# Fitting a minibinder to a Pseudomonas DUF3077 protein

A tyrosine, the only one in the binding site, sits on a helix of this target, a DUF3077 domain-containing protein from Pseudomonas. The starting design was a 94-residue minibinder with two helices facing the site. Every structure and outcome here was computed, and none was measured in an assay.

Target sequence: MSAQQVPVAAGHTGLGNHDLAVGMLEGYIKSMSDPDCSAVAVRSSANTALMIFRALSIISATEDADYTERLNHAYELRKGRAA

Starting binder: EEEEEEEEEEEEEKEVKEEIEEIERIIIKMIRIAYPLIVRTIREEVDDEEEAAKAIYAALKFFARRAFNYLHFVKRRIKKKAKAEKEKKKKKKK

Predicted complex (target, then binder):
């Protein structure tokens, strides 16, 4: 698989790879706060998504850092409830 | 005139379908990349094989479900945008 090029889908939809990335990452943050979702599974899946989106340059380094901080914060809140 | 309108609608539907299929292909590629990474990161964190397998399954399920649920929202927005463009073109003909 070539990681260099991800097609831009900004044509008819006005939506693209960035909108997909934001939607998935926001969903992960919400799932971290859901007690029915495994914290380990959500964290692993979300970090994997971050790594893929950053490697493909779909999100910026600033966005990567921001989502990472938000996910860590949600994880900390989750641990407080589980304790 | 009705045949021309039907051909125009078919062309627009083809373009929407192709765009959706492109997004689906991207999601599938992401899942293929994600699988070994999720397995590795969970096995590094979880020692018990049974717990690791459950977490791996859940993580893959979250990944795929998030991507395809978002695809559902994208499909709705694409159809709404295409309908609005069709109505705009009809107004220009008048």
């Amino acid at each position: 698989m070539s990681a260099q090029q991800v097609p831009v889908a900004a044509g008819h939809t006005g939506l693209g790879n960035h909108d997909l990335a934001v939607g998935m990452l926001e969903g992960y943050i919400k799932s971290m706060s859901d007690p029915d979702c495994s914290a380990v599974a959500v964290r692993s899946s979300a970090n994997t998504a971050l790594m893929i989106f950053r490697a493909l340059s779909i999100i910026s380094a600033t966005e990567d850092a921001d989502y990472t901080e938000r996910l860590n914060h949600a994880y900390e809140l989750r641990k407080g409830r589980a304790a | 005139e009705e045949e021309e309108e039907e051909e125009e609608e078919e062309e627009e539907e083809k373009e929407v379908k192709e765009e959706i299929e492109e997004i689906e292909r991207i999601i599938i590629k992401m899942i293929r990349i994600a699988y070994p990474l999720i397995v590795r990161t969970i096995r590094e964190e979880v020692d018990d094989e049974e717990e690791a397998a459950k977490a791996i399954y859940a993580a893959l399920k979250f990944f795929a479900r998030r991507a395809f649920n978002y695809l559902h929202f994208v499909k709705r927005r694409i159809k709404k945008k295409a309908k609005a463009e069709k109505e705009k073109k009809k107004k220009k003909k008048k």

Each trial made one or more swaps in the binder and was compared with the best design so far.

## Trial 1: K29R, I33Q, I38D, Y70W

On the binder's first helix, K29 had no steady contact, I33 touched target I52, and I38 touched target S45 and T48. On the second, Y70 lay against target D19, L20 and G23. Predicted affinity was lower, and the swaps were dropped. The complex could not be placed reliably. Making two packing isoleucines polar may have hurt, but no swap was isolated.

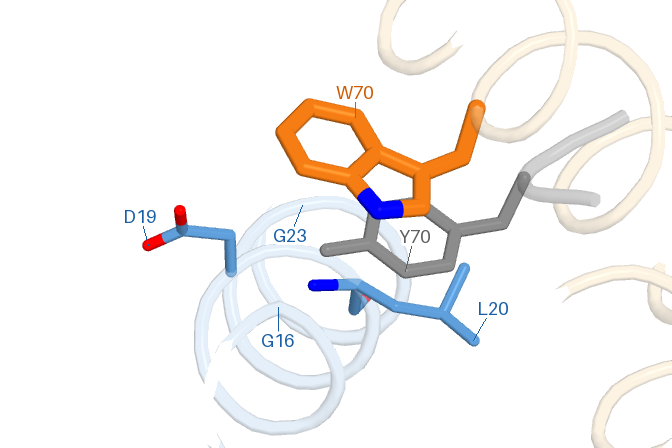
Y70W beside target G16, D19, L20 and G23, with the old side chain gray, the new one orange and target residues blue. The close-ups each come from a single predicted structure, whose polar contacts are dashed; only those that persist from model to model count as bonds in the text.

## Trial 2: A34L, V74I

Binder A34, on the first helix, grazed target T48 and I52, while V74, on the second, rested on target L15. The variant was predicted to bind worse and was discarded. Its position on the target was uncertain. Both swaps added bulk, so crowding is possible.

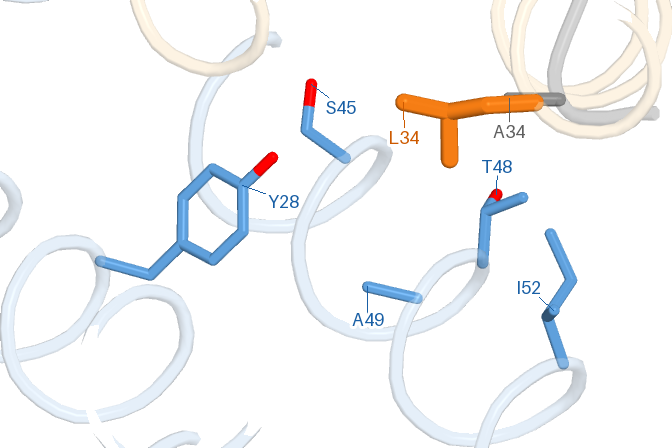
A34L near target Y28, S45, T48, A49 and I52.

## Trial 3: E45Q, A55E, F62L

Binder E45 touched target V40 and formed a salt bridge with target R43. On the second helix, A55 brushed target A41, and F62 covered target C37, A41 and V42.

Computed binding went up sharply, and all three swaps were kept. Q45 lost the salt bridge, E55 hydrogen-bonded to target S38 and leaned on V40, and L62 retained target A41 and V42. The new hydrogen bond or the smaller leucine may have improved the fit, though their effects cannot be separated.

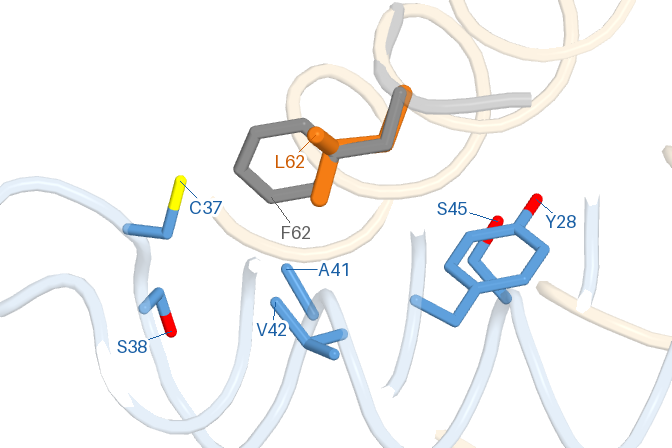
F62L among target Y28, C37, S38, A41, V42 and S45.

## Trial 4: E8A, I20L

Neither of these first-helix residues touched the target consistently. The pair was favored by the calculation and carried forward. The new residues made no steady contact either, so the interface does not explain the gain. Alanine and leucine suit helices well and may have steadied the binder.

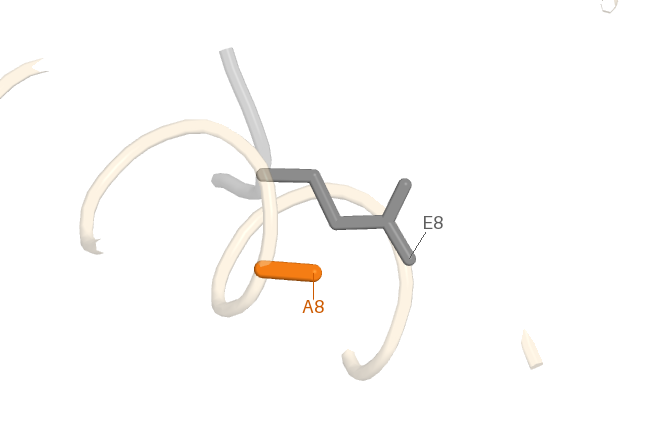
E8A, with the old binder laid onto the new pose and no target residue close enough to draw.

## Trial 5: R77E

Binder R77, late in the second helix, lay against target L15. Predicted affinity was about the same, and arginine stayed. E77 also touched target L15, suggesting that the side chain's carbon stem mattered more than its charge.

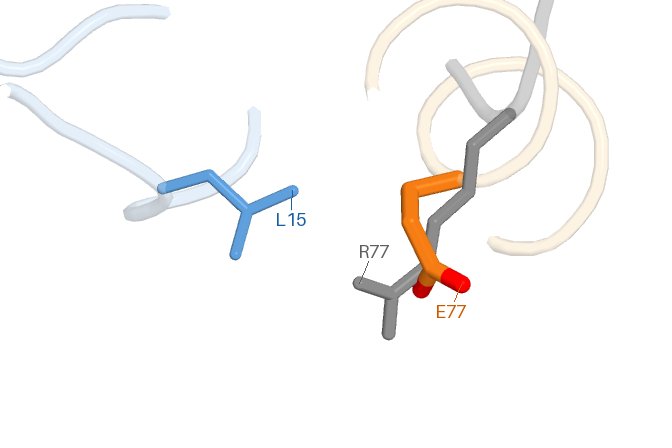
R77E beside target L15.

## Trial 6: E15H, A34G, I42V, L62K

Binder E15 grazed target H12, and A34 grazed target T48 and I52. I42 rested on target S44, and L62 on target A41 and V42. The set was strongly disfavored by the calculation and was dropped.

H15 had no steady contact, G34 still skimmed the same partners, and V42 scarcely reached target S44. K62 shifted to target Y28 and C37, while binder F63 lost target I52. A charge on a nonpolar patch could have been costly, as could a helix-loosening glycine.

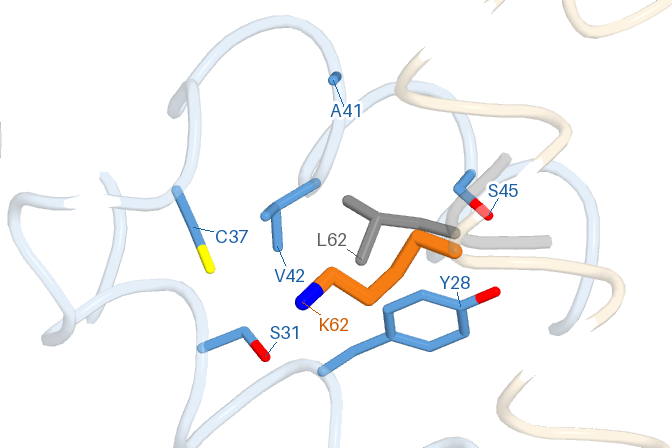
L62K among target Y28, S31, C37, A41, V42 and S45.

## Trial 7: I78M

Binder I78, toward the end of the second helix, touched T13 in a target loop. Computed binding held roughly steady, so isoleucine remained. Methionine made the same contact, and either nonpolar shape apparently served.

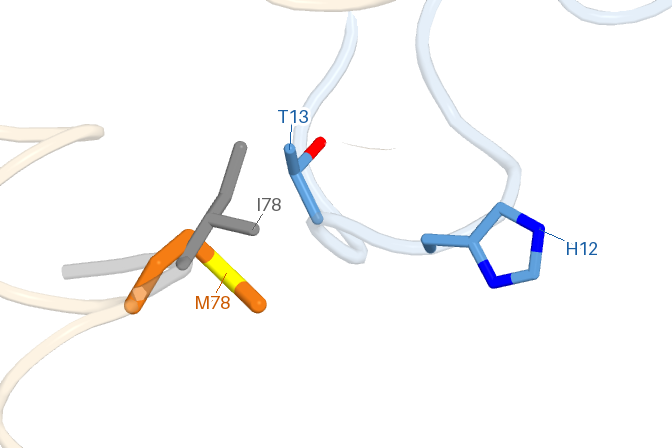
I78M near target H12 and T13.

## Trial 8: M30L

Binder M30, on the first helix, sat against target F53. This lone swap was predicted to boost binding and was kept.

L30 retained target F53, binder L37 gained target I52, and binder Q45 replaced T41 as the hydrogen-bond partner of target S44. Binder R66 lost its bond to the target G27 backbone. The less flexible leucine may have seated the helix better on this hydrophobic surface.

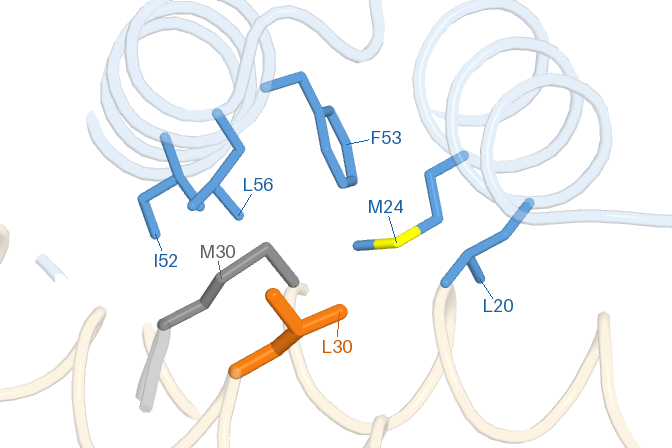
M30L near target L20, M24, I52, F53 and L56.

## Trial 9: I23M, Y70F

Binder I23 had no steady partner. Y70 touched target D19 and L20 and hydrogen-bonded to the target G16 backbone. Predicted affinity barely moved, and neither swap was kept. M23 reached target T13, while F70 lost the hydrogen bond and added target L15. The gains and losses may have balanced.

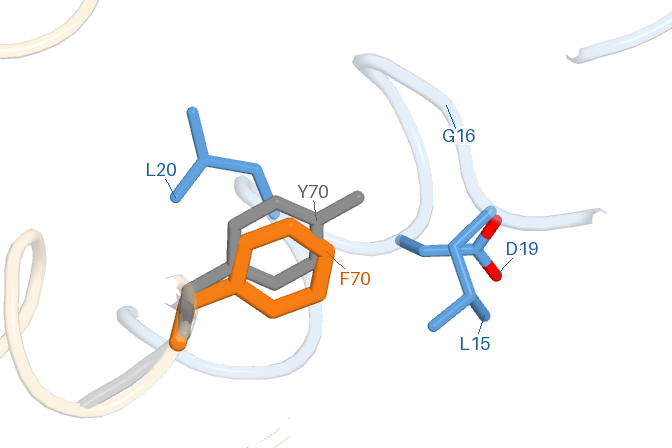
Y70F beside target L15, G16, D19 and L20.

## Trial 10: E1S, T41A, V74Q

Binder E1, at the chain's tip, had no steady contact. T41 rested on target S44, and V74 skimmed target T13 and L15. The calculation showed no clear preference, so the best design so far stood.

S1 remained free, and A41 only grazed target S44. Q74 settled on target L15 as binder F73 and R77 left it, perhaps an even exchange.

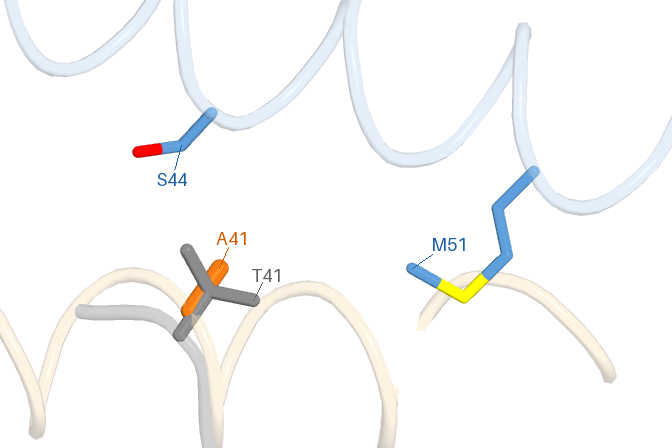
T41A near target S44 and M51.

## Trial 11: L30H, L37W, L62I, F63W

Binder L30 touched target F53, L37 touched target T48 and I52, and L62 touched target A41 and V42. F63 nestled among target M24, A49 and I52, with a backbone hydrogen bond to target S45.

The variant was predicted to bind far worse and was discarded. No dependable arrangement emerged. The tryptophans may have overfilled the interface, although the polar histidine or the isoleucine's branching could also have contributed.

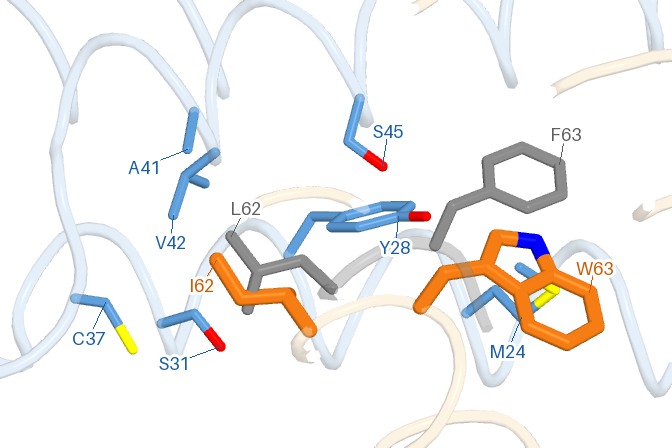
F63W and L62I near target M24, Y28, S31, C37, A41, V42 and S45.

## Trial 12: I38A, Q45T, F63Y

Binder I38 rested on target T48, Q45 hydrogen-bonded to target S44, and F63 lay among target M24, A49 and I52. Computed binding went down steeply, and the swaps were dropped.

The pose was too uncertain to read. Like tryptophan, tyrosine adds size and a polar group at binder position 63, which may suit its nonpolar surroundings poorly. The two shortened side chains were also possible causes.

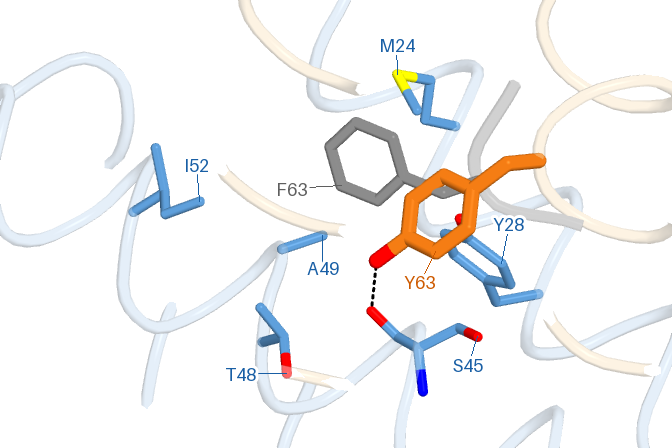
F63Y among target M24, Y28, S45, T48, A49 and I52.

## Trial 13: A59E

Binder A59, on the second helix, touched target A41 and made a backbone hydrogen bond with target S45. This swap alone was predicted to diminish binding greatly, so alanine stayed. The binder had no reliable placement. The helices probably approach too closely here to admit a long, charged side chain.

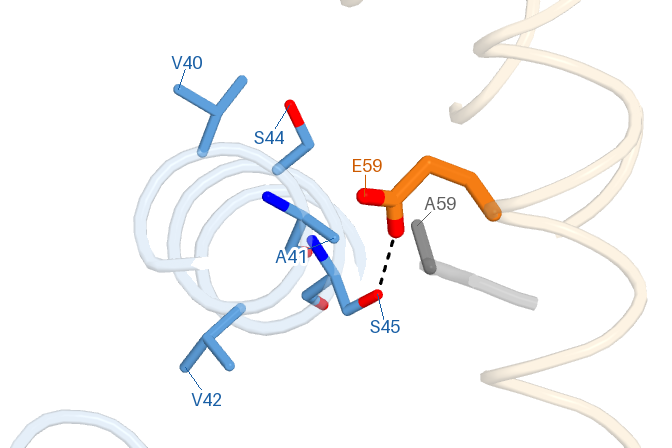
A59E near target V40, A41, V42, S44 and S45.

## Trial 14: L37F, K81T

Binder L37 lay on target T48 and I52, while K81 hydrogen-bonded to the target H12 backbone. Predicted affinity was essentially unchanged, and the pair was not adopted. F37 moved onto target M51, and T81 had no steady contact. The ring seemingly found alternative packing, and the lysine's bond appeared dispensable in this pairing.

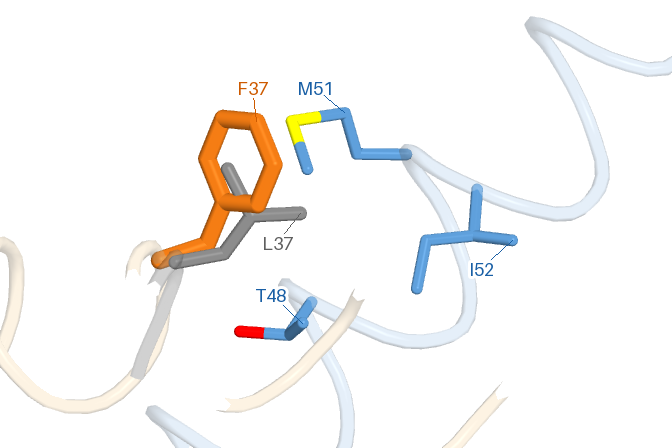
L37F beside target T48, M51 and I52.

## Trial 15: L37S, A67W, R77V

Binder L37 touched target T48 and I52, and A67 touched target M24. R77 contacted target T13 and L15 and hydrogen-bonded to the T13 backbone. The combination was disfavored by the calculation and set aside.

S37 hydrogen-bonded to target T48 but lost I52, and V77 kept only target T13. W67 spread across target V6, P7, L20, M24 and F53, while the binder's first helix lost contacts with target H12. The tryptophan's new packing may not have repaid these losses.

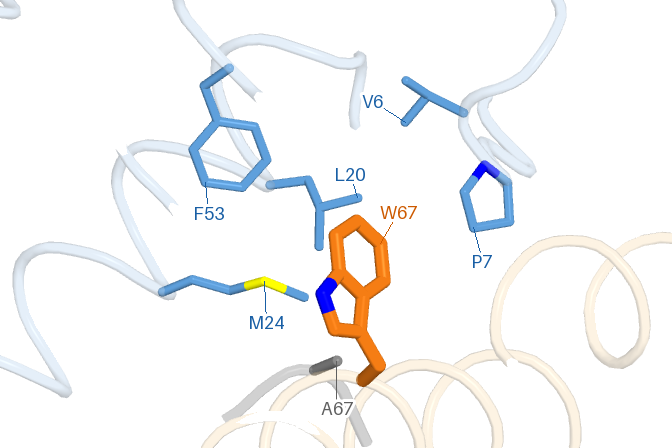
A67W among target V6, P7, L20, M24 and F53.

## Trial 16: V16Q, A59W

Binder V16, on the first helix, touched target H12. A59 sat against target A41, with its backbone bond to target S45. Predicted affinity was much lower, and both swaps were dropped. No trustworthy pose was found. V16Q may have contributed, but the similar result with A59E suggests little room at binder position 59, whatever the charge.

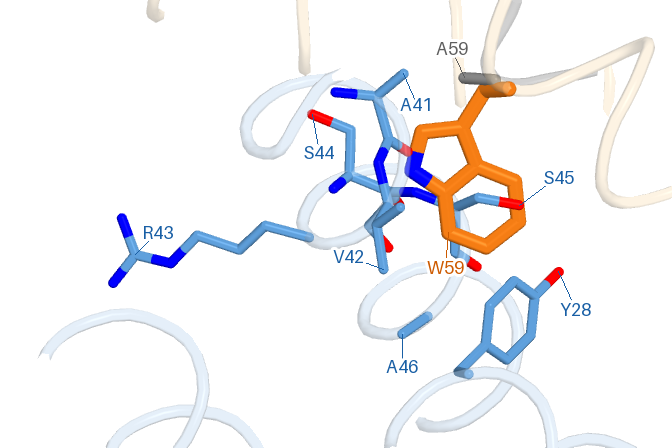
A59W near target Y28 and A41 through A46, with the variant laid onto the earlier design's pose.

## Trial 17: Y70F

Binder Y70 lay on target D19 and L20, hydrogen-bonded to the target G16 backbone. Computed binding stayed about level, and tyrosine was retained. F70 kept the packing and added target L15, implying that the hydroxyl was not essential.

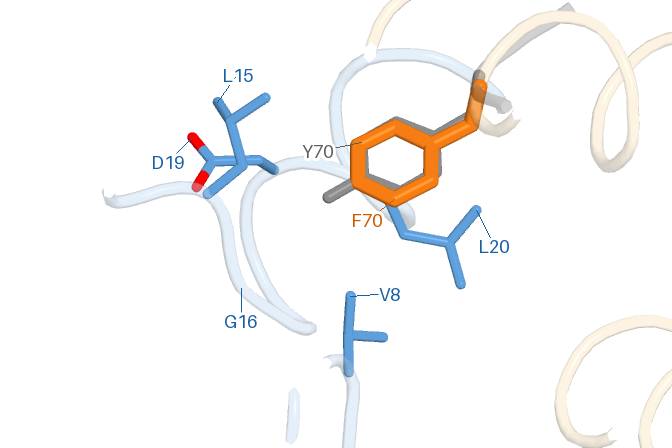
Y70F near target V8, L15, G16, D19 and L20.

## Trial 18: E1S, T41A, D47G, N69D

Binder T41 rested on target S44. E1 at the tip, D47 in the connecting loop and N69 on the second helix had no steady contacts. The variant was predicted to bind better, and all four swaps were kept.

None of the new residues held the target steadily, but binder L37 gained target M51, and binder R66 hydrogen-bonded to target S31. E1S and T41A had brought no gain alongside V74Q, so D47G or N69D may have helped indirectly, perhaps through a more pliable turn. No trial isolated either.

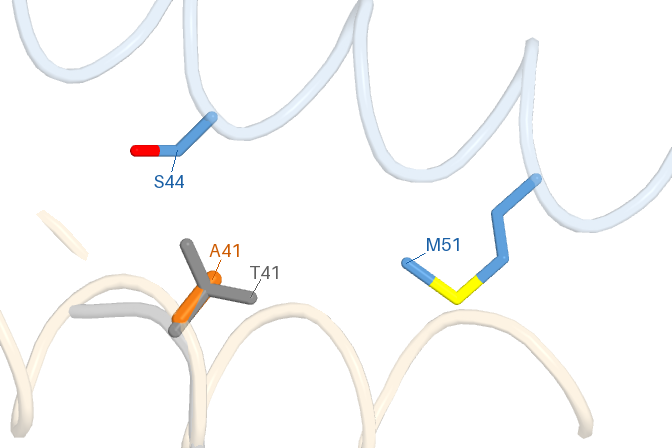
T41A beside target S44 and M51.

## The final design

Trial 18 gave the overall best, with a confidently modelled interface and far higher predicted affinity than the start. It carried E1S, E8A, I20L, M30L, T41A, E45Q, D47G, A55E, F62L and N69D.

Final binder: SEEEEEEAEEEEEKEVKEELEEIERIIIKLIRIAYPLIVRAIREQVGDEEEAAKEIYAALKLFARRAFDYLHFVKRRIKKKAKAEKEKKKKKKK

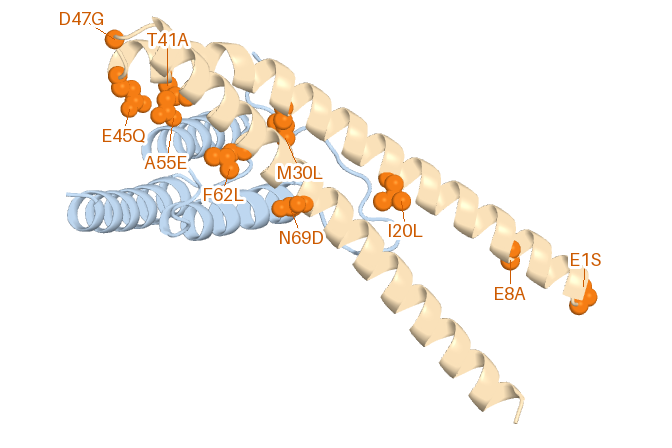
The final complex, with the target pale blue, the binder pale orange and side chains that differ from the start as orange spheres.

## What this target wants

The predictions favor a closely fitted, mostly nonpolar core. On the binder's first helix, that means leucine at 30 against target F53 and hydrophobic side chains at 33, 37 and 38 along target T48, M51 and I52. On the second, it means alanine at 59 against target A41, leucine at 62 over target A41 and V42, and phenylalanine at 63 among target M24, A49 and I52.

Around that core, the favored design pairs binder Q45 with target S44, binder E55 with target S38, and binder R66 with target S31 and Y28. Binder position 70 accepts tyrosine or phenylalanine, and positions 77 and 78 tolerate some variety.

The clearest thing to avoid is a large side chain at binder position 59. Combined swaps also caution against enlarging binder F63, charging position 62, or making positions 30, 33, 37 and 38 polar. Additional contacts alone did not ensure better predicted binding.